# Two helices on a bacterial pyrophosphokinase: reading mutations at the interface

The target is 2-amino-4-hydroxy-6-hydroxymethyldihydropteridine pyrophosphokinase from Pseudomonadota, an enzyme of folate synthesis.

Target sequence: MSVTALIGLGGNLGDVRPRLDAAIDALGALPGVRVLARSRFYRTPPWGNVDQPDFVNAAIAVETSLPAHGLLDAMLATERAFGRLRDGERWGPRTLDLDLLAYGDAVIDDARLTVPHPRIAERAFVLLPLADIAADTVLPGLGRVADLLAAIDAAECIPLA

The binder is a minibinder of 82 residues.

Starting design: QEKIYNFEGFEFTESRLKEFKKALKEFREKYEEELDEDDEDDLEEIRELIEDFIFLFIRVYGGKGYFMFDADEFIEFLESLQ

How does this design sit? Its first two helices lie against target helices lined with small and apolar residues and ringed by charge. In the middle, binder Leu56 packs on target Ala26, Leu30, Ala77 and Thr78, while binder Phe53 covers Ala26 and Ala29. Toward the edges, binder Lys30 forms a salt bridge with target Asp25, and binder Asp52 pairs with target Arg19, Arg84 and Arg86.

Every structure here is computed, not measured, and each change in binding reflects how a structure prediction model scores that variant's interface. Each mutant is compared with the parent sequence, the best design so far, which at first is the starting design.

## p.Arg59Glu/p.Val60Arg

Binder Arg59, on helix 2, packs on target Ala77 but sits near Arg80, a like charge. Its neighbor Val60 packs on target Ala74. What happens if the first becomes acidic and the second basic?

The mutant underperforms the parent sequence in silico, so neither mutation is kept. The model finds no placement it trusts, leaving no new contacts to read. One possible reason is that a long, charged Arg60 suits the apolar patch around Ala74 poorly, but the pair cannot be separated here.

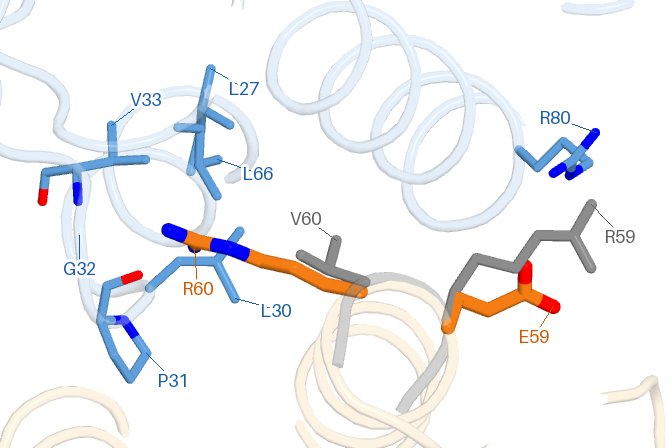
Close-up of p.Arg59Glu/p.Val60Arg laid onto the parent pose, with old side chains gray, new ones orange and target residues blue, including Leu30, Pro31 and Arg80. The close-ups each come from a single predicted structure, whose polar contacts are dashed; the text goes by what most predictions agree on, which may be fewer bonds.

## p.Ala23Lys/p.Asp52Gly

Binder Ala23, on helix 1, packs on target Ala29. Binder Asp52, on helix 2, holds salt bridges to target Arg19, Arg84 and Arg86 and packs on Ala81 and Phe82. Can the design afford to lose that acid?

It can: the mutant outperforms the parent sequence in silico, and both mutations carry forward. Lys23 still packs on Ala29, while Gly52 only grazes Ala81 and Phe82. Binder Glu48 gains a salt bridge with Arg19, and Leu49 now packs on Ala22. Perhaps Glu48 makes up for part of the lost charge pairing.

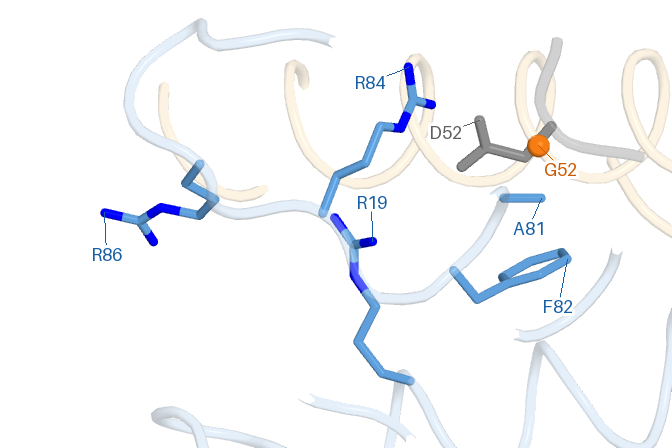
Close-up of p.Asp52Gly with target Arg19, Ala81, Phe82, Arg84 and Arg86.

## p.Tyr66Pro/p.Phe77Val

Tyr66 lies in a binder loop and Phe77 in helix 3, and neither steadily touches the target. Should mutations this remote matter?

The predicted effect is positive, and both become part of the parent sequence. Pro66 and Val77 make no steady target contact either. Elsewhere, the Lys23 side chain now hydrogen-bonds to the backbone of target Ala29, and Leu56 regains Thr78, while Val60 loses Ala74 and Tyr61 loses Leu30. These mixed shifts do not explain the gain.

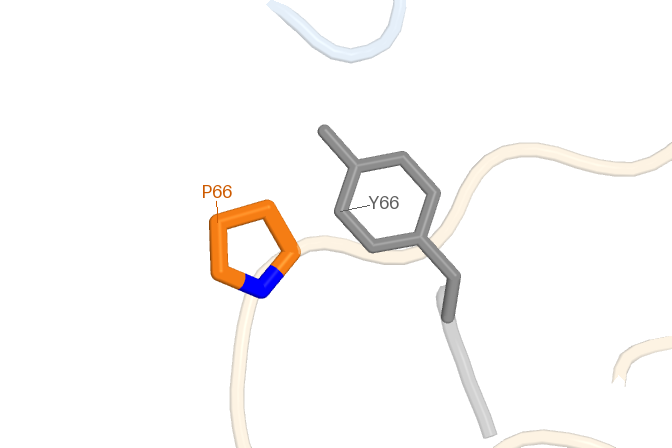
Close-up of p.Tyr66Pro, with the old binder laid onto the new pose and no target residue near enough to draw.

## p.Tyr31Arg/p.Glu48Ala

Binder Tyr31, on helix 1, packs on target Asp21 and Ala22, and its side chain hydrogen-bonds to their backbone and to Asp25. Binder Glu48, on helix 2, bridges to Arg19 and Arg86. Would arginine and alanine serve as well?

Far from it: the mutant underperforms by a wide margin in silico, and the parent sequence stands. No trustworthy placement emerges, so the new contacts are unknown. Alanine has no charge to offer the two arginines, which may be part of the problem, but the share owed to each mutation is unclear.

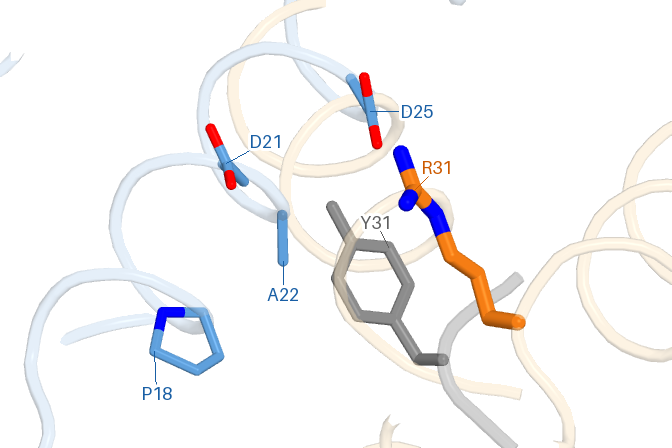
Close-up of p.Tyr31Arg laid onto the parent pose, with target Pro18, Asp21, Ala22 and Asp25.

## p.Arg59Glu/p.Tyr61His

Here p.Arg59Glu returns with a different partner. In the current parent sequence, Arg59 is still close to target Arg80, and Tyr61 has no steady contact. Does the acid fare differently now?

This time the mutant outperforms the parent sequence in silico, and both mutations are kept. Glu59 packs on Ala77 and forms a salt bridge with Arg80, whereas His61 touches nothing steadily. Phe55 loses Ala81 and Leu56 loses Thr78. Swapping a like charge for an opposite one is the likely benefit, though His61 came along with it.

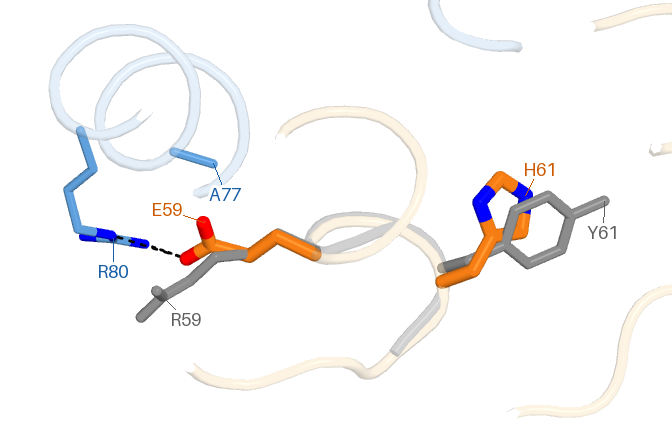
Close-up of p.Arg59Glu/p.Tyr61His with target Ala77 and Arg80.

## p.Glu45Leu/p.Leu81Val

Binder Glu45, on helix 2, has a salt bridge with target Arg19. Leu81, near the binder's end, has no steady contact. Is it wise to trade a charge pair for an apolar side chain?

The predicted effect is positive, and the parent sequence takes up both mutations. Leu45 packs on Asp15, Pro18 and Arg19, and Val81 stays clear of the target. Broader apolar packing, notably on Pro18, may outweigh the lost salt bridge.

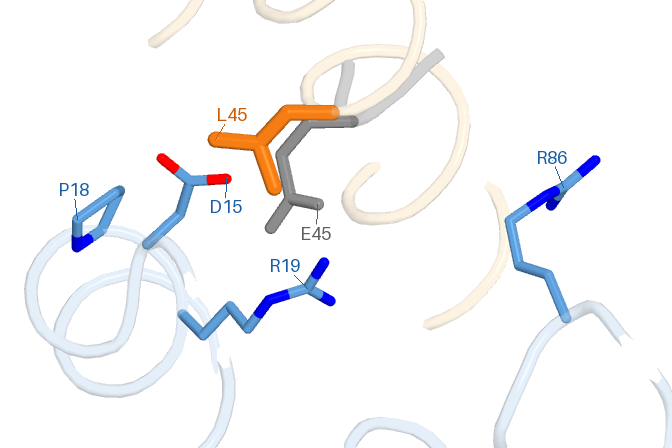
Close-up of p.Glu45Leu with target Asp15, Pro18, Arg19 and Arg86.

## p.Phe27Arg/p.Tyr31Lys

Binder Phe27, on helix 1, packs on target Ala22, Asp25 and Phe82. Tyr31 keeps its hydrogen bonds and packing around Asp21, Ala22 and Asp25. With acids so near, might two basic residues do well?

They do not: the mutant falls far below the parent sequence in silico, and neither mutation is kept. The model no longer places the binder with confidence. Both mutations remove an aromatic ring, and losing that packing could plausibly cost more than added charge returns.

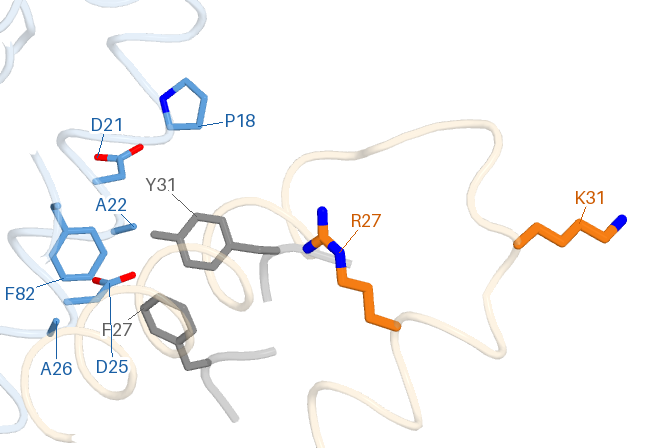
Close-up of p.Phe27Arg/p.Tyr31Lys laid onto the parent pose, with target Asp21, Ala22, Asp25 and Phe82.

## p.Gly65Glu/p.Phe67Asp

Both residues sit in a binder loop without steady target contact. Can two new acids there make a difference?

They can, as the mutant outperforms the parent sequence in silico and both mutations carry forward. Glu65 comes only lightly near target Arg80, and Asp67 reaches nothing. Lys23 packs on Ala29 again, while Phe27 lets go of Phe82. An acid near Arg80 is a sensible charge match, but so faint a contact explains little.

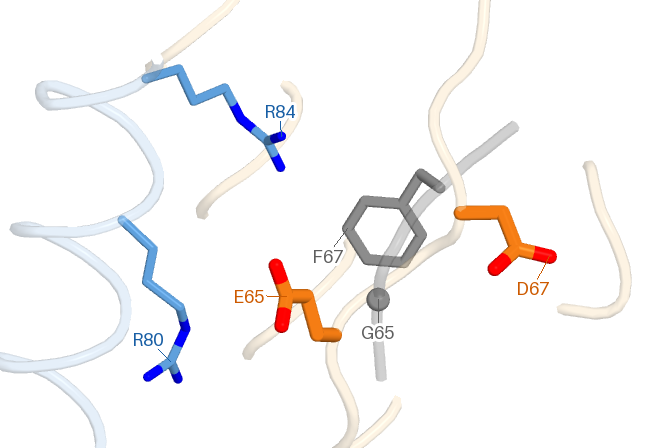
Close-up of p.Gly65Glu/p.Phe67Asp with target Arg80 and Arg84.

## p.Lys30Ala/p.Glu59Asp

Binder Lys30 has its salt bridge with target Asp25, although Arg38 is close by. Glu59 packs on Ala77 and pairs with Arg80. What if one charge disappears and the other sits on a shorter side chain?

The predicted effect is negative, and the parent sequence is unchanged. Ala30 makes no steady contact. Asp59 keeps Arg80 but loses Ala77, and Leu56 loses Thr78. The missing partner for Asp25 is a likely cost, with the shorter acid perhaps adding to it.

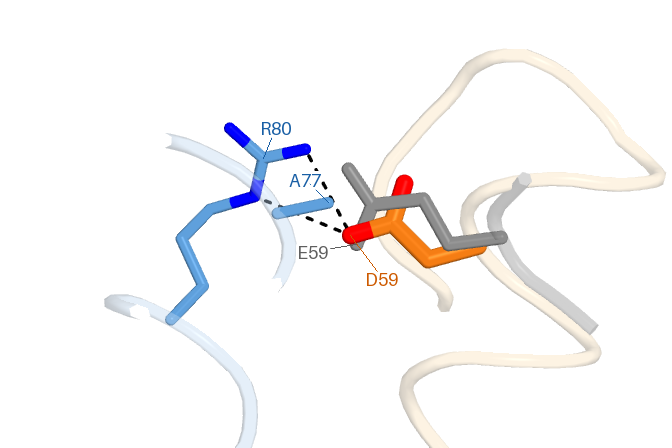
Close-up of p.Glu59Asp with target Ala77 and Arg80.

## p.Lys30Glu/p.Leu56Gln

Lys30 is tested again, now with a reversed charge, alongside Leu56, which packs on target Ala26, Leu30, Ala77 and Thr78. Will the interface accept an acid and an amide?

The mutant underperforms severely in silico, and both mutations are dropped. No confident placement remains. Glu30 would face Asp25 with a like charge, and Gln56 would put a polar group in an apolar patch; either could hurt.

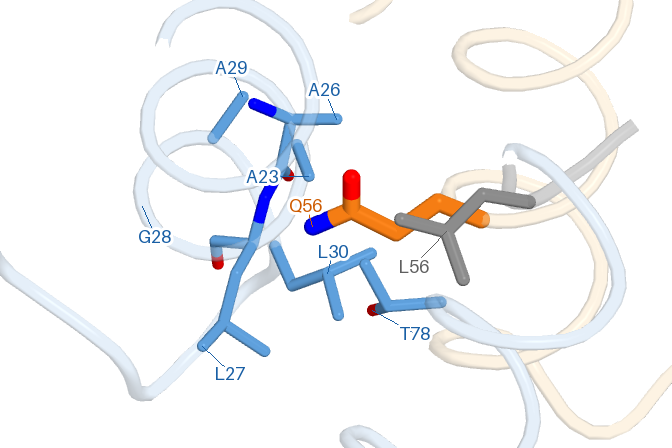
Close-up of p.Leu56Gln laid onto the parent pose, with target Ala26, Leu30 and Thr78 among the residues drawn.

## p.Lys30Tyr/p.Glu59Arg

Could an aromatic ring replace the Lys30 salt bridge to Asp25, and could arginine return at position 59, where glutamate pairs with Arg80?

In silico the mutant does worse than the parent sequence, which stays in place. Tyr30 finds no steady contact, and Arg59 only skims Ala77. Binder Glu65 does pick up a salt bridge with Arg80, evidently without making up the difference. Lost charge pairing at both positions is a reasonable inference.

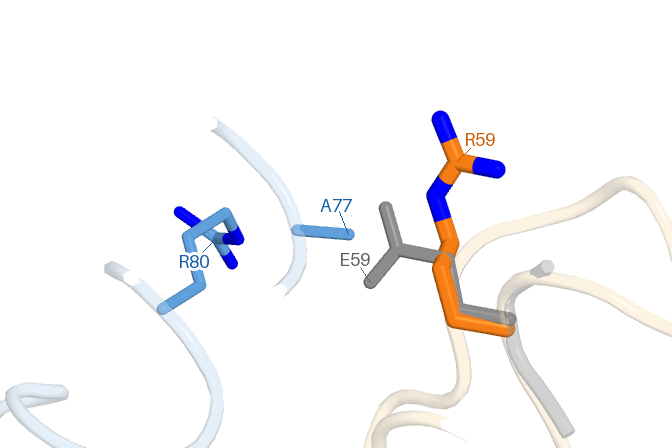
Close-up of p.Glu59Arg with target Ala77 and Arg80.

## p.Arg47Glu/p.Val60Arg

Here p.Val60Arg also gets a second hearing. Val60 now packs on target Leu30, and Arg47 has no steady contact. Does arginine at position 60 do harm in this setting?

The predicted effect is close to neutral, so the parent sequence is retained. Arg60 packs on both Leu30 and Ala74, Glu47 comes loosely near Arg86, and Lys23 loses Ala29. The carbon chain of arginine can probably cover apolar neighbors much as valine does.

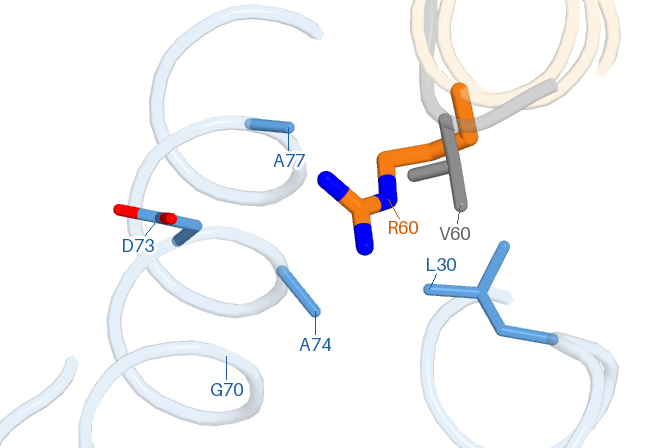
Close-up of p.Val60Arg with target Leu30, Asp73, Ala74 and Ala77 among the residues drawn.

## p.Glu48Lys/p.Glu59Gly

Glu48 now bridges to target Arg19 and Arg94, while Glu59 holds Ala77 and Arg80. What if both acids go?

The mutant underperforms the parent sequence in silico, and neither mutation is adopted. The Lys48 side chain hydrogen-bonds to the backbone of Leu85 and packs on that residue, Gly59 contacts nothing steadily, and Leu45 loses Arg19. Giving up acids that face arginines probably costs more than the Leu85 contacts return.

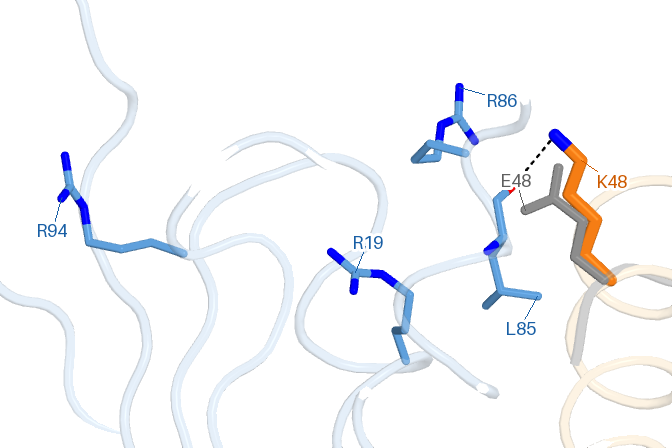
Close-up of p.Glu48Lys with target Arg19, Leu85, Arg86 and Arg94.

## p.Phe10Lys/p.Phe12Leu

These two phenylalanines lie on a binder strand, away from the target. Are they free to change?

Apparently not, since the mutant falls far short of the parent sequence in silico and is set aside. Its placement is no longer confident. Target contacts cannot explain this; the apolar rings may instead support the binder's own fold.

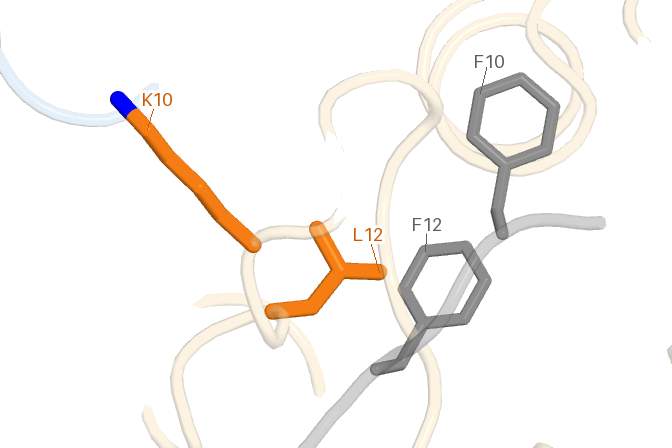
Close-up of p.Phe10Lys/p.Phe12Leu laid onto the parent pose, with no target residue near enough to draw.

## p.Tyr31Arg/p.Leu49Glu

Tyr31 still hydrogen-bonds and packs around Asp21, Ala22 and Asp25. Leu49, on helix 2, packs on target Arg19, Ala22 and Phe82. Can charged side chains hold both places?

The predicted effect is negative, and the parent sequence remains. Yet Arg31 is well occupied: its side chain hydrogen-bonds to the backbone of Pro18, packs on Asp21 and Ala22, and bridges to Asp25. Glu49 keeps only Ala22. Phe27 gains Ala26 and Phe82, but Leu45 loses Asp15 and Arg19. An acid is a poor replacement for leucine against Phe82, which may weigh most here.

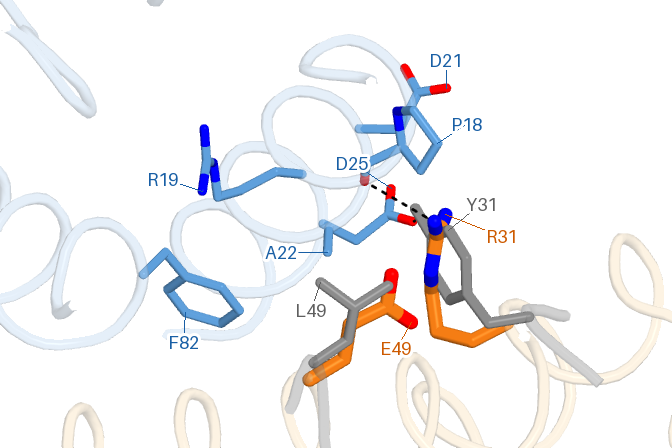
Close-up of p.Tyr31Arg/p.Leu49Glu with target Pro18, Arg19, Asp21, Ala22, Asp25 and Phe82.

## The design that stands

The best design overall is the p.Gly65Glu/p.Phe67Asp mutant, which also carries every mutation kept before it. It outperforms the starting design by a wide margin in silico, with a confidently predicted interface. Whether it binds in reality is unknown.

Final design: QEKIYNFEGFEFTESRLKEFKKKLKEFREKYEEELDEDDEDDLELIRELIEGFIFLFIEVHGGKEPDMFDADEFIEVLESVQ

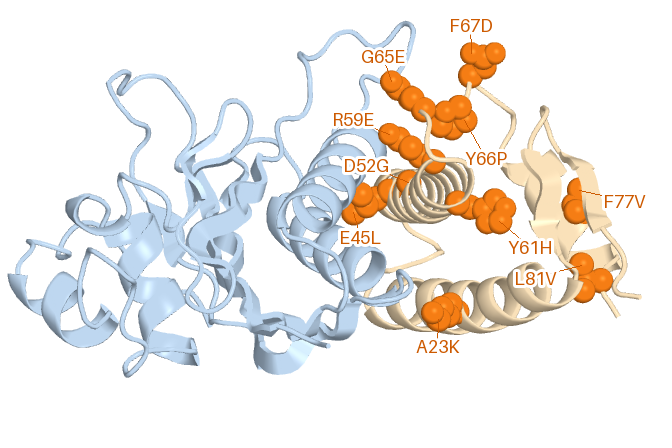
The whole final complex, with the target pale blue, the binder pale orange and side chains that differ from the start shown as orange spheres.

## What this target wants from a binder

The predictions favor an apolar center with matched charges around it. Binder positions 49 and 56 appear to want leucine against target Ala22, Phe82, Ala26, Leu30 and Ala77; the polar replacements tried there did worse, though always in pairs. Phe53 belongs to the same center but was never varied. Positions 27 and 31 seem to want aromatic rings, with Tyr31 adding hydrogen bonds near Asp21 and Asp25. Leucine at position 45 suits the surface around Pro18.

At the rim, the predictions favor lysine at position 30, facing Asp25: alanine, glutamate and tyrosine all came with losses, each beside a second mutation. Acids fit at position 48, near Arg19 and Arg94, and at position 59, near Arg80, where glutamate looks better than aspartate, glycine or arginine. Not every charge is needed, since glycine at position 52 was accepted alongside Lys23. Position 60 seems tolerant, as arginine there was roughly neutral in one pairing.

What should be avoided? Above all, polar groups against the apolar center, like charges facing Asp25 or Arg80, and careless changes to Phe10 and Phe12, which matter in the predictions without touching the target. Because mutations came in pairs, these lessons remain inferences about positions, not proof for any single residue.